Engineer: The target is a protein containing a phosphomevalonate dehydratase small subunit-like domain, from Bacillota. What is its site like?

Analyst: It is a largely hydrophobic helical surface, bordered by strands and loops that carry charged residues. Every structure and binding effect discussed here is computed, not measured.

Engineer: The target sequence, possibly a single domain, is: MTIKNYKCHKISEGQASGEVLFSKDGICFYLIDPKTGVVIQKNHCLFGKSIAGKVLVFPNGTGSSVVQADGMYQLKMNHNEPKAMIVKNADTTLVASSIIMDMPLVDKVEEDFEKEINNKDVVKVNATEGIIKLLKKV

The starting binder, a nanobody, is: QVQLVESGGGLVQPGGSLRLSCAASGFTFSDSLMIWVRQAPGKGPEWIAYIRGSSAIYRDDSTKGRFTISRDNAKNTLYLQMTSLKPEDTALYYCARPPKSGSEAGYRGPGTQVTVSS

The predicted pose of the binder on its target:
């Protein structure tokens, strides 16, 4: 039941579907256990939760360029990376790391997305076409 | 030794054009993701566009309409063609090869100054 699309801006091409997981806090990919996808950064809103296979929605990346690149690489090698990423502020480090790891990334999503979509809703992110489709509302 | 050297900056009037070049050496250029970044005085760095192979992505529509990223792998050179320049485009422009995984550091050049003023 695909009844709503949201426009967005492509950064790293590709498409994937998954459950949405919102993070209020920025993501440091190095502080995620690559063997589980579980956030180990203490005091993080997602501490103890796995980002593996999710459509991860977050405000920004954190950490140095090397730390971010290594964190994403380790997650990908362990198959615990998010399926796609939706970011508020795409800095140089996040952009480069995502493209190198072939992880779909978009920004500038329509305001209605955050108003209408909740955790565990299933979406398809088509970063190549700049469209997010709602697949399942829970 | 990895080197990135930018050129082509200078003083230009509003509405003018410049073509920036970034000469690369010391690594396999054709396989690399390359990016143009600018930094205005007192501001943080701002990515403009990246290119991998023939695929180019721009930070926003305002830069996409006026700036074009390209590369010539035979010459190991990255380009940024800028048109319709505005005073707010005044910045240090540099090219970069971002870091890959924890085993490979990122590199940037010293940059080339672009000043748009009447």
């Amino acid at each position: 039941m695909t009844i709503k699309n949201y426009k967005c801006h492509k950064i790293s091409e590709g498409q994937a579907s998954g459950e949405v997981l919102f993070s209020k806090d920025g993501i440091c990919f190095y502080l995620i256990d690559p063997k589980t996808g579980v956030v180990i950064q203490k005091n993080h809103c997602l501490f103890g939760k796995s980002i593996a296979g999710k459509v991860l929605v977050f405000p920004n990346g954190t950490g140095s360029s090397v730390v971010q690149a290594d964190g994403m690489y380790q997650l990908k090698m362990n198959h615990n990376e998010p399926k796609a990423m939706i970011v508020k502020n795409a800095d140089t480090t996040l952009v480069a790391s995502s493209i190198i790891m072939d992880m779909p990334l978009v920004d500038k999503v329509e305001e209605d997305f955050e108003k209408e979509i909740n955790n565990k809703d299933v979406v398809k992110v088509n970063a190549t076409e700049g469209i997010i489709k709602l697949l399942k509302k829970v | 030794q990895v080197q990135l050297v930018e050129s082509g900056g200078g003083l230009v009037q509003p509405g003018g054009s410049l073509r920036l070049s970034c000469a690369a050496s010391g690594f396999t250029f054709s396989d690399s993701l390359m990016i143009w970044v600018r930094q205005a005085p007192g501001k943080g760095p701002e990515w403009i566009a990246y290119i991998r192979g023939s695929s180019a992505i721009y930070r926003d529509d305002s830069t996409k309409g006026r700036f074009t990223i390209s590369r010539d792998n035979a010459k190991n050179t990255l380009y940024l063609q800028m048109t319709s320049l505005k005073p707010e485009d005044t910045a240090l422009y540099y090219c970069a090869r971002p870091p890959k995984s924890g085993s490979e550091a990122g590199y940037r050049g010293p940059g080339t100054q672009v000043t748009v003023s009447s």

Analyst: Numbering runs sequentially along each chain, with no antibody scheme.

Engineer: Does Y50W make a better binder than the starting design?

Analyst: No, it is predicted to be far poorer. In the binder's CDR2, Tyr50 hydrogen-bonds to the backbone of target Ile11 and rests against Val95 and Ile99. The mutant cannot be placed reliably. Tryptophan lacks the hydroxyl and may be too bulky here.

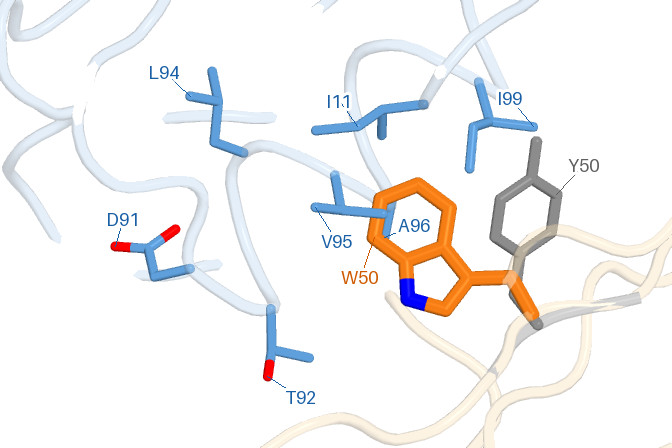
Y50W is overlaid on the earlier pose near target Ile11, Val95 and Ile99, with the old side chain gray, the new one orange and target residues blue. Dashes in these pictures mark polar contacts in a single prediction; a bond that most other predictions lack is treated as absent in the text.

Engineer: How does L33K+S101G affect the favorability of binding?

Analyst: Predicted favorability drops sharply, leaving no dependable pose. The binder's Leu33, in CDR1, touches target Ala96, Ile99 and Ile100, while its Ser101, in CDR3, meets target Tyr73. Burying a lysine in that hydrophobic patch could be costly, but the two mutations cannot be separated.

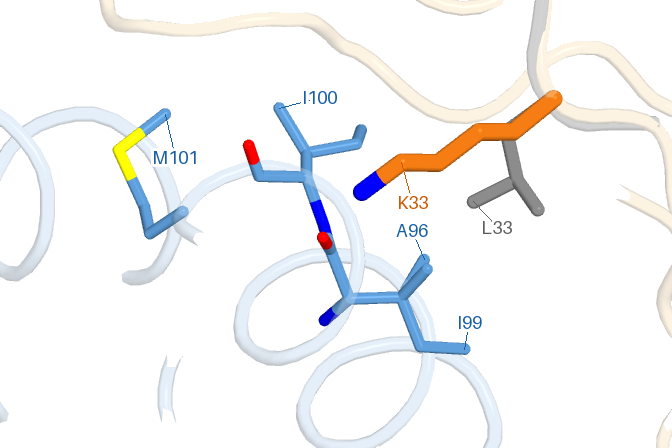
L33K is overlaid on the earlier pose beside target Ala96, Ile99 and Ile100.

Engineer: What consequence does I57K have?

Analyst: Modelled binding becomes much weaker, with no clear binding arrangement. The binder's Ile57, in CDR2, lies against target Lys10 and Ile11. Lysine probably sacrifices that nonpolar fit while bringing two positive charges together.

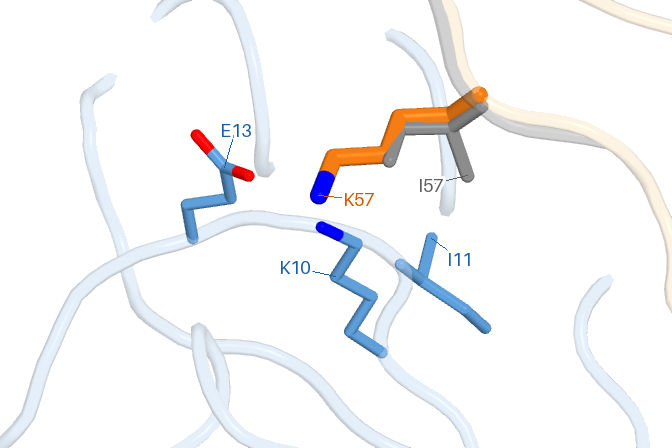
I57K is overlaid on the earlier pose near target Lys10, Ile11 and Glu13.

Engineer: How's binding affected by R52Y+I57K?

Analyst: Very negatively, in the prediction, and the pose is uncertain. The binder's Arg52, in CDR2, hydrogen-bonds to the backbone of target Ile99 and forms a salt bridge with Asp102. Tyrosine cannot keep that bridge, but I57K is already damaging alone, so the effect of R52Y is unknown.

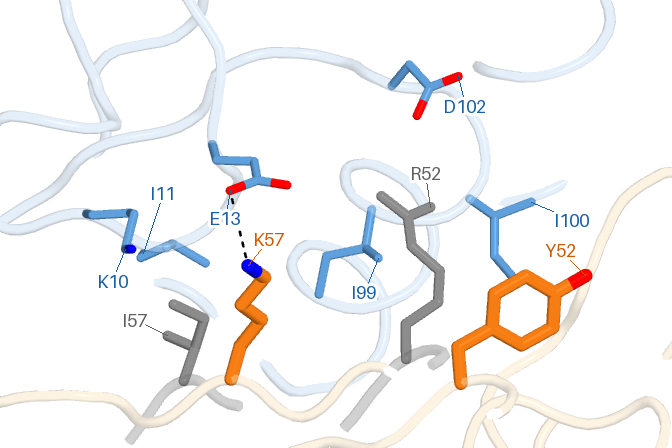
R52Y+I57K is shown with target Lys10, Ile11, Ile99 and Asp102.

Engineer: Is the S101L version a better binder?

Analyst: No, the two are predicted to be on par. Leucine keeps the contact with target Tyr73 and also reaches target Met101, without evident benefit. The starting design remains the current lead.

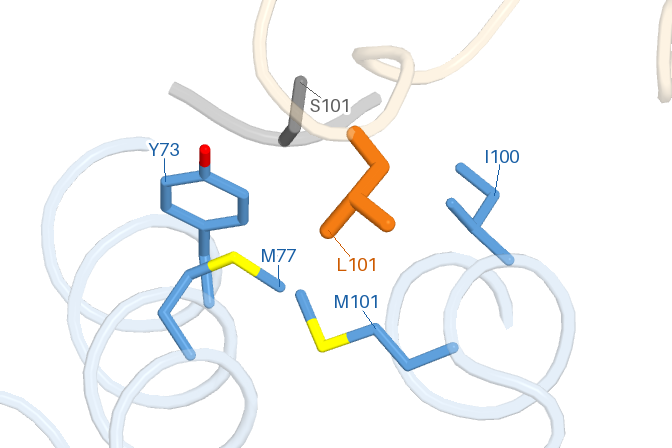
S101L is shown near target Tyr73 and Met101, with the old binder overlaid on the new pose.

Engineer: What happens to the favorability of binding with P98I?

Analyst: It is predicted to rise, making this the current lead. Like the proline, this CDR3 isoleucine touches target Ala96 and Ile100, and the binder's Pro99 now meets Ile100 too. Meanwhile, binder Arg52 loses its hydrogen bond and salt bridge, and binder Ser101 leaves target Tyr73. Removing proline's backbone constraint may let the loop settle better on the hydrophobic surface.

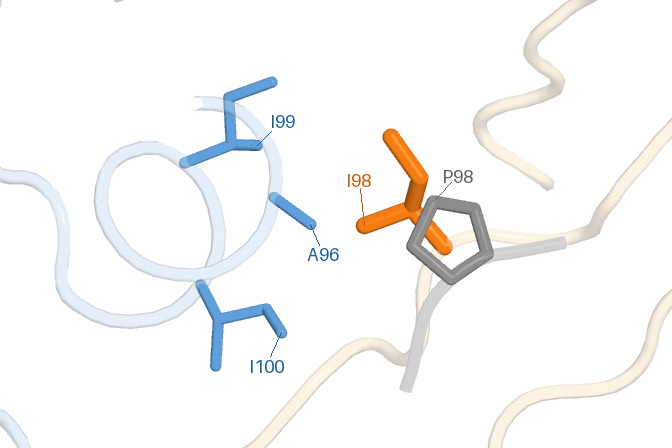
P98I is shown beside target Ala96, Ile99 and Ile100, with the old binder overlaid on the new pose.

Engineer: What does R59I do to that lead?

Analyst: Computed binding becomes far weaker, and no reliable pose emerges. The binder's Arg59, in CDR2, hydrogen-bonds through its backbone to target Lys108. Isoleucine could in principle do the same, so that contact does not explain the loss.

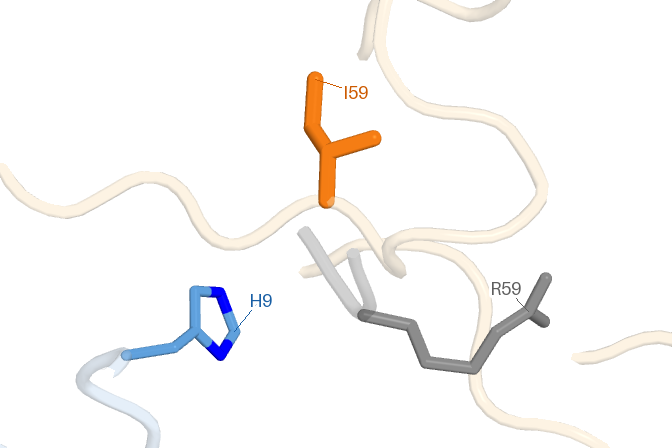
R59I is overlaid on the earlier pose near target His9.

Engineer: How's binding affected by G102E?

Analyst: Negatively, as modelled. The binder's Gly102, in CDR3, only grazes target Ile100 and Met101. Glutamate reaches target Tyr73 but sits close to Asp70, where repulsion between like charges may outweigh the added contact.

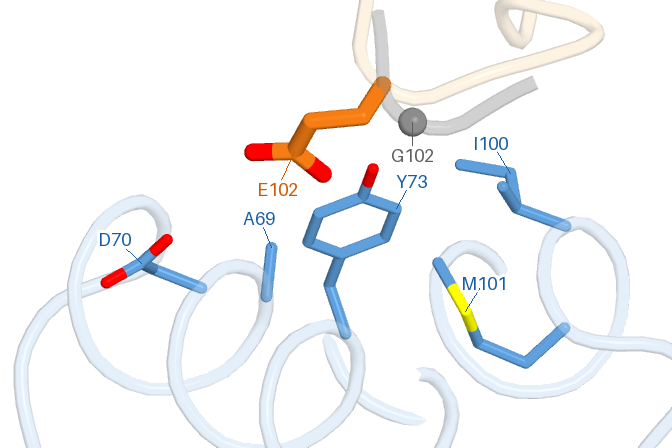
G102E is shown with target Asp70, Tyr73, Ile100 and Met101.

Engineer: Does R52E give a better binder than the current lead?

Analyst: No, it is predicted to give a far poorer one, with no trustworthy pose. Binder Arg52 now only brushes target Ile99, so lost contact explains little. A negative charge may be unwelcome near the target's acidic Glu13 and Asp102.

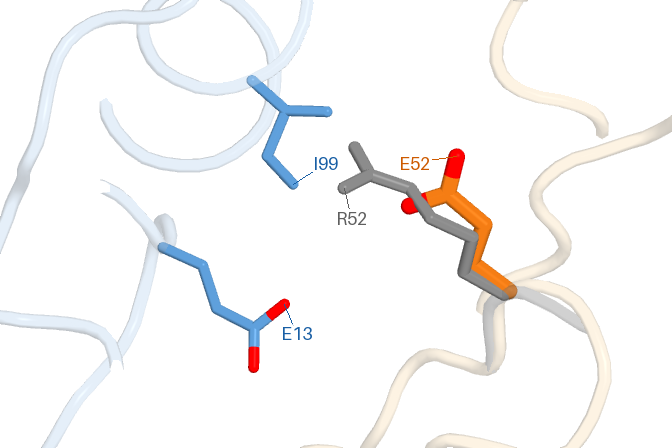
R52E is overlaid on the earlier pose near target Glu13 and Ile99.

Engineer: With P98I in place, how does Y50W affect favorability?

Analyst: It falls steeply in the prediction, again without a settled pose. Binder Tyr50 makes the same contacts with target Ile11, Val95 and Ile99 in this lead, and tryptophan apparently still cannot substitute.

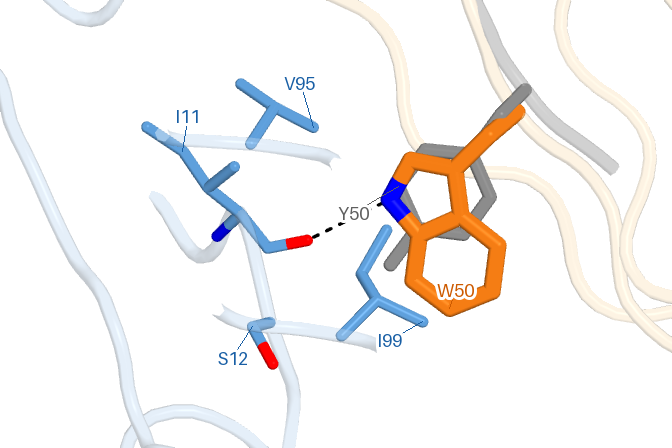
Y50W is shown with target Ile11, Ser12, Val95 and Ile99.

Engineer: What is the consequence of Y50F+R59Q?

Analyst: Binding is expected to become much weaker, and the binder's placement is uncertain. Phenylalanine keeps the ring but loses the hydroxyl that bonds to target Ile11. That is a plausible cost, but binder position 59 is also sensitive, so either mutation could be responsible.

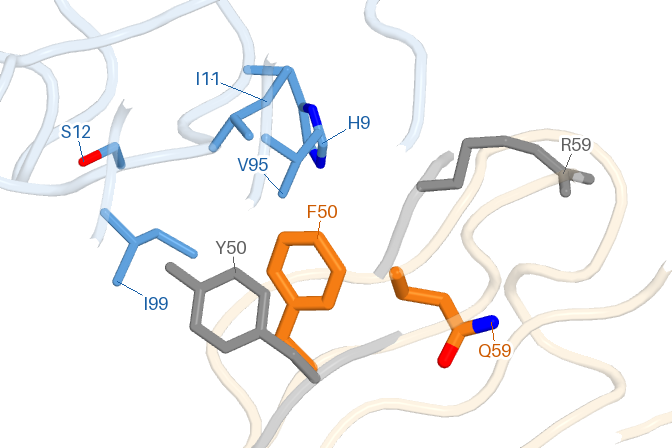
Y50F+R59Q is overlaid on the earlier pose near target His9, Ile11, Val95 and Ile99.

Engineer: How's binding affected by R52K+G102P?

Analyst: Positively, by prediction, and both mutations enter the current lead. Binder Pro102 sits against target Tyr73, Ile100 and Met101, where glycine made little contact. Binder Lys52 has no consistent partner, and Ile57 loses touch with target Ile11 and Glu13. Proline's nonpolar ring may supply the gain, though this step does not isolate it.

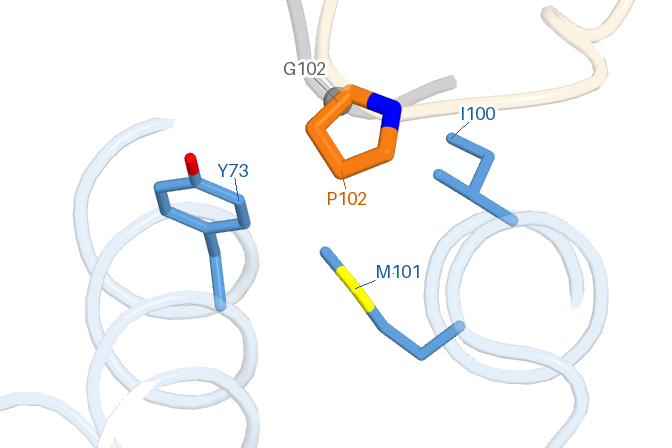
G102P is shown with target Tyr73, Ile100 and Met101.

Engineer: Is the P102E version a better binder?

Analyst: No, it is modelled as far poorer. Glutamate retains target Tyr73 and Met101 but loses Ile100, although binder Ile57 regains target Glu13. A flexible, charged side chain probably suits this hydrophobic patch poorly.

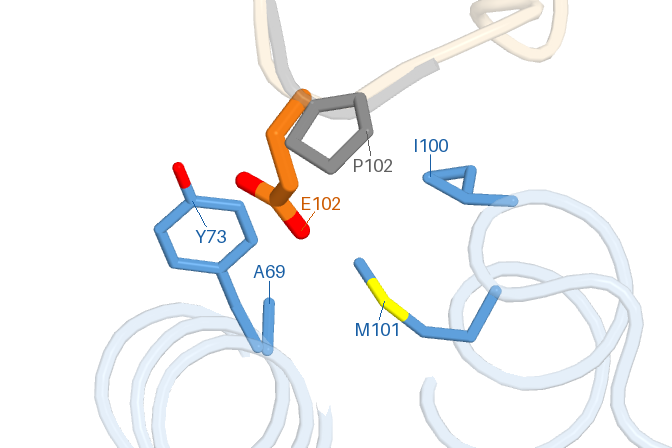
P102E is shown with target Ala69, Tyr73, Ile100 and Met101.

Engineer: How does favorability respond to P102S?

Analyst: It is predicted to go down. Serine touches only target Tyr73, while binder Ile57 recovers target Ile11. Since an uncharged replacement also loses ground, proline's packing or rigidity seems to matter, and it stays.

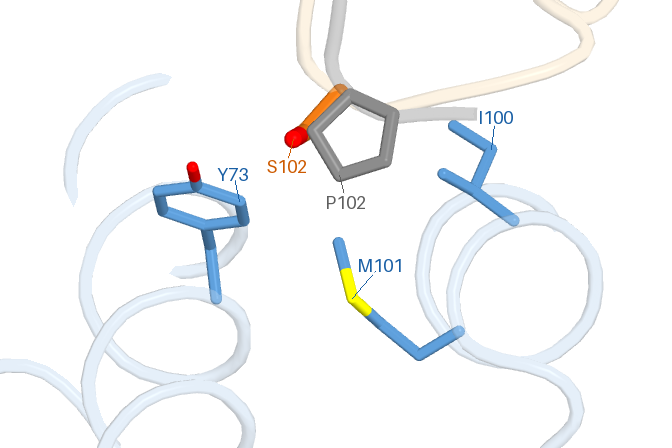
P102S is shown with target Tyr73, Ile100 and Met101.

Engineer: What consequence does L33W have?

Analyst: Predicted binding becomes stronger, so this becomes the current lead. Binder Leu33 only skims target Ile99 by this stage, whereas the larger tryptophan rests against it. Binder Ser55 also gains a hydrogen bond to target Glu13, and binder Ile57 regains target Ile11 and Glu13. The ring may fill a gap and help seat CDR2.

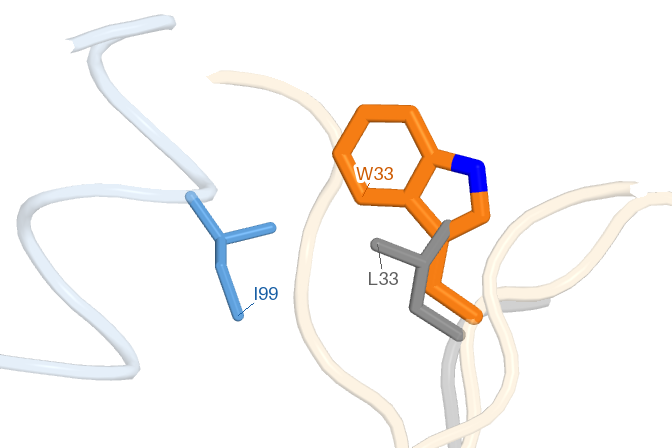
L33W is shown beside target Ile99.

Engineer: Which design is best overall?

Analyst: The one carrying L33W+R52K+P98I+G102P, which is predicted to bind far better than the start and has a confidently modelled interface. Its sequence is: QVQLVESGGGLVQPGGSLRLSCAASGFTFSDSWMIWVRQAPGKGPEWIAYIKGSSAIYRDDSTKGRFTISRDNAKNTLYLQMTSLKPEDTALYYCARIPKSPSEAGYRGPGTQVTVSS

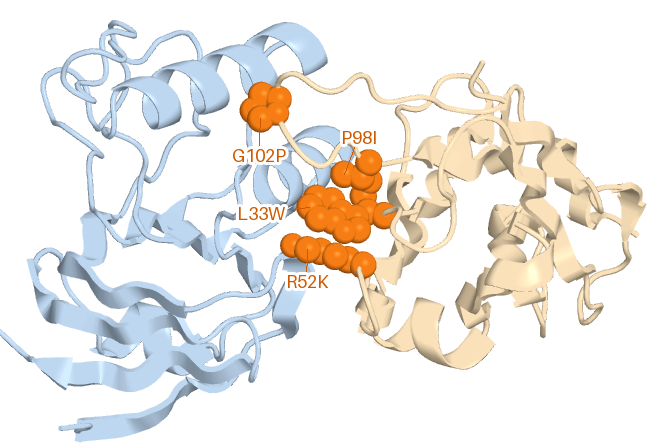
The whole final complex shows the target in pale blue and the binder in pale orange, with side chains that differ from the start as orange spheres.

Engineer: What does this target want from a binder?

Analyst: The predictions favor nonpolar coverage of target Tyr73, Ile99, Ile100 and Met101. The binder supplies it with a large aromatic at 33, a branched hydrophobe at 98 and prolines at 99 and 102.

They also favor keeping binder Tyr50 for its ring and hydrogen bond, Ile57 against the target strand, and Arg59, though its role is unclear. Framework Pro45 and Trp47 engage target Thr92, and binder Ser55 and Tyr58 bond to target Glu13 and His9 respectively, but no step tests those four.

The predictions disfavor tryptophan at binder position 50, lysine at 57, isoleucine at 59, and glutamate or serine at 102. At 52, a positive side chain is accommodated even without steady contact, while glutamate is best avoided.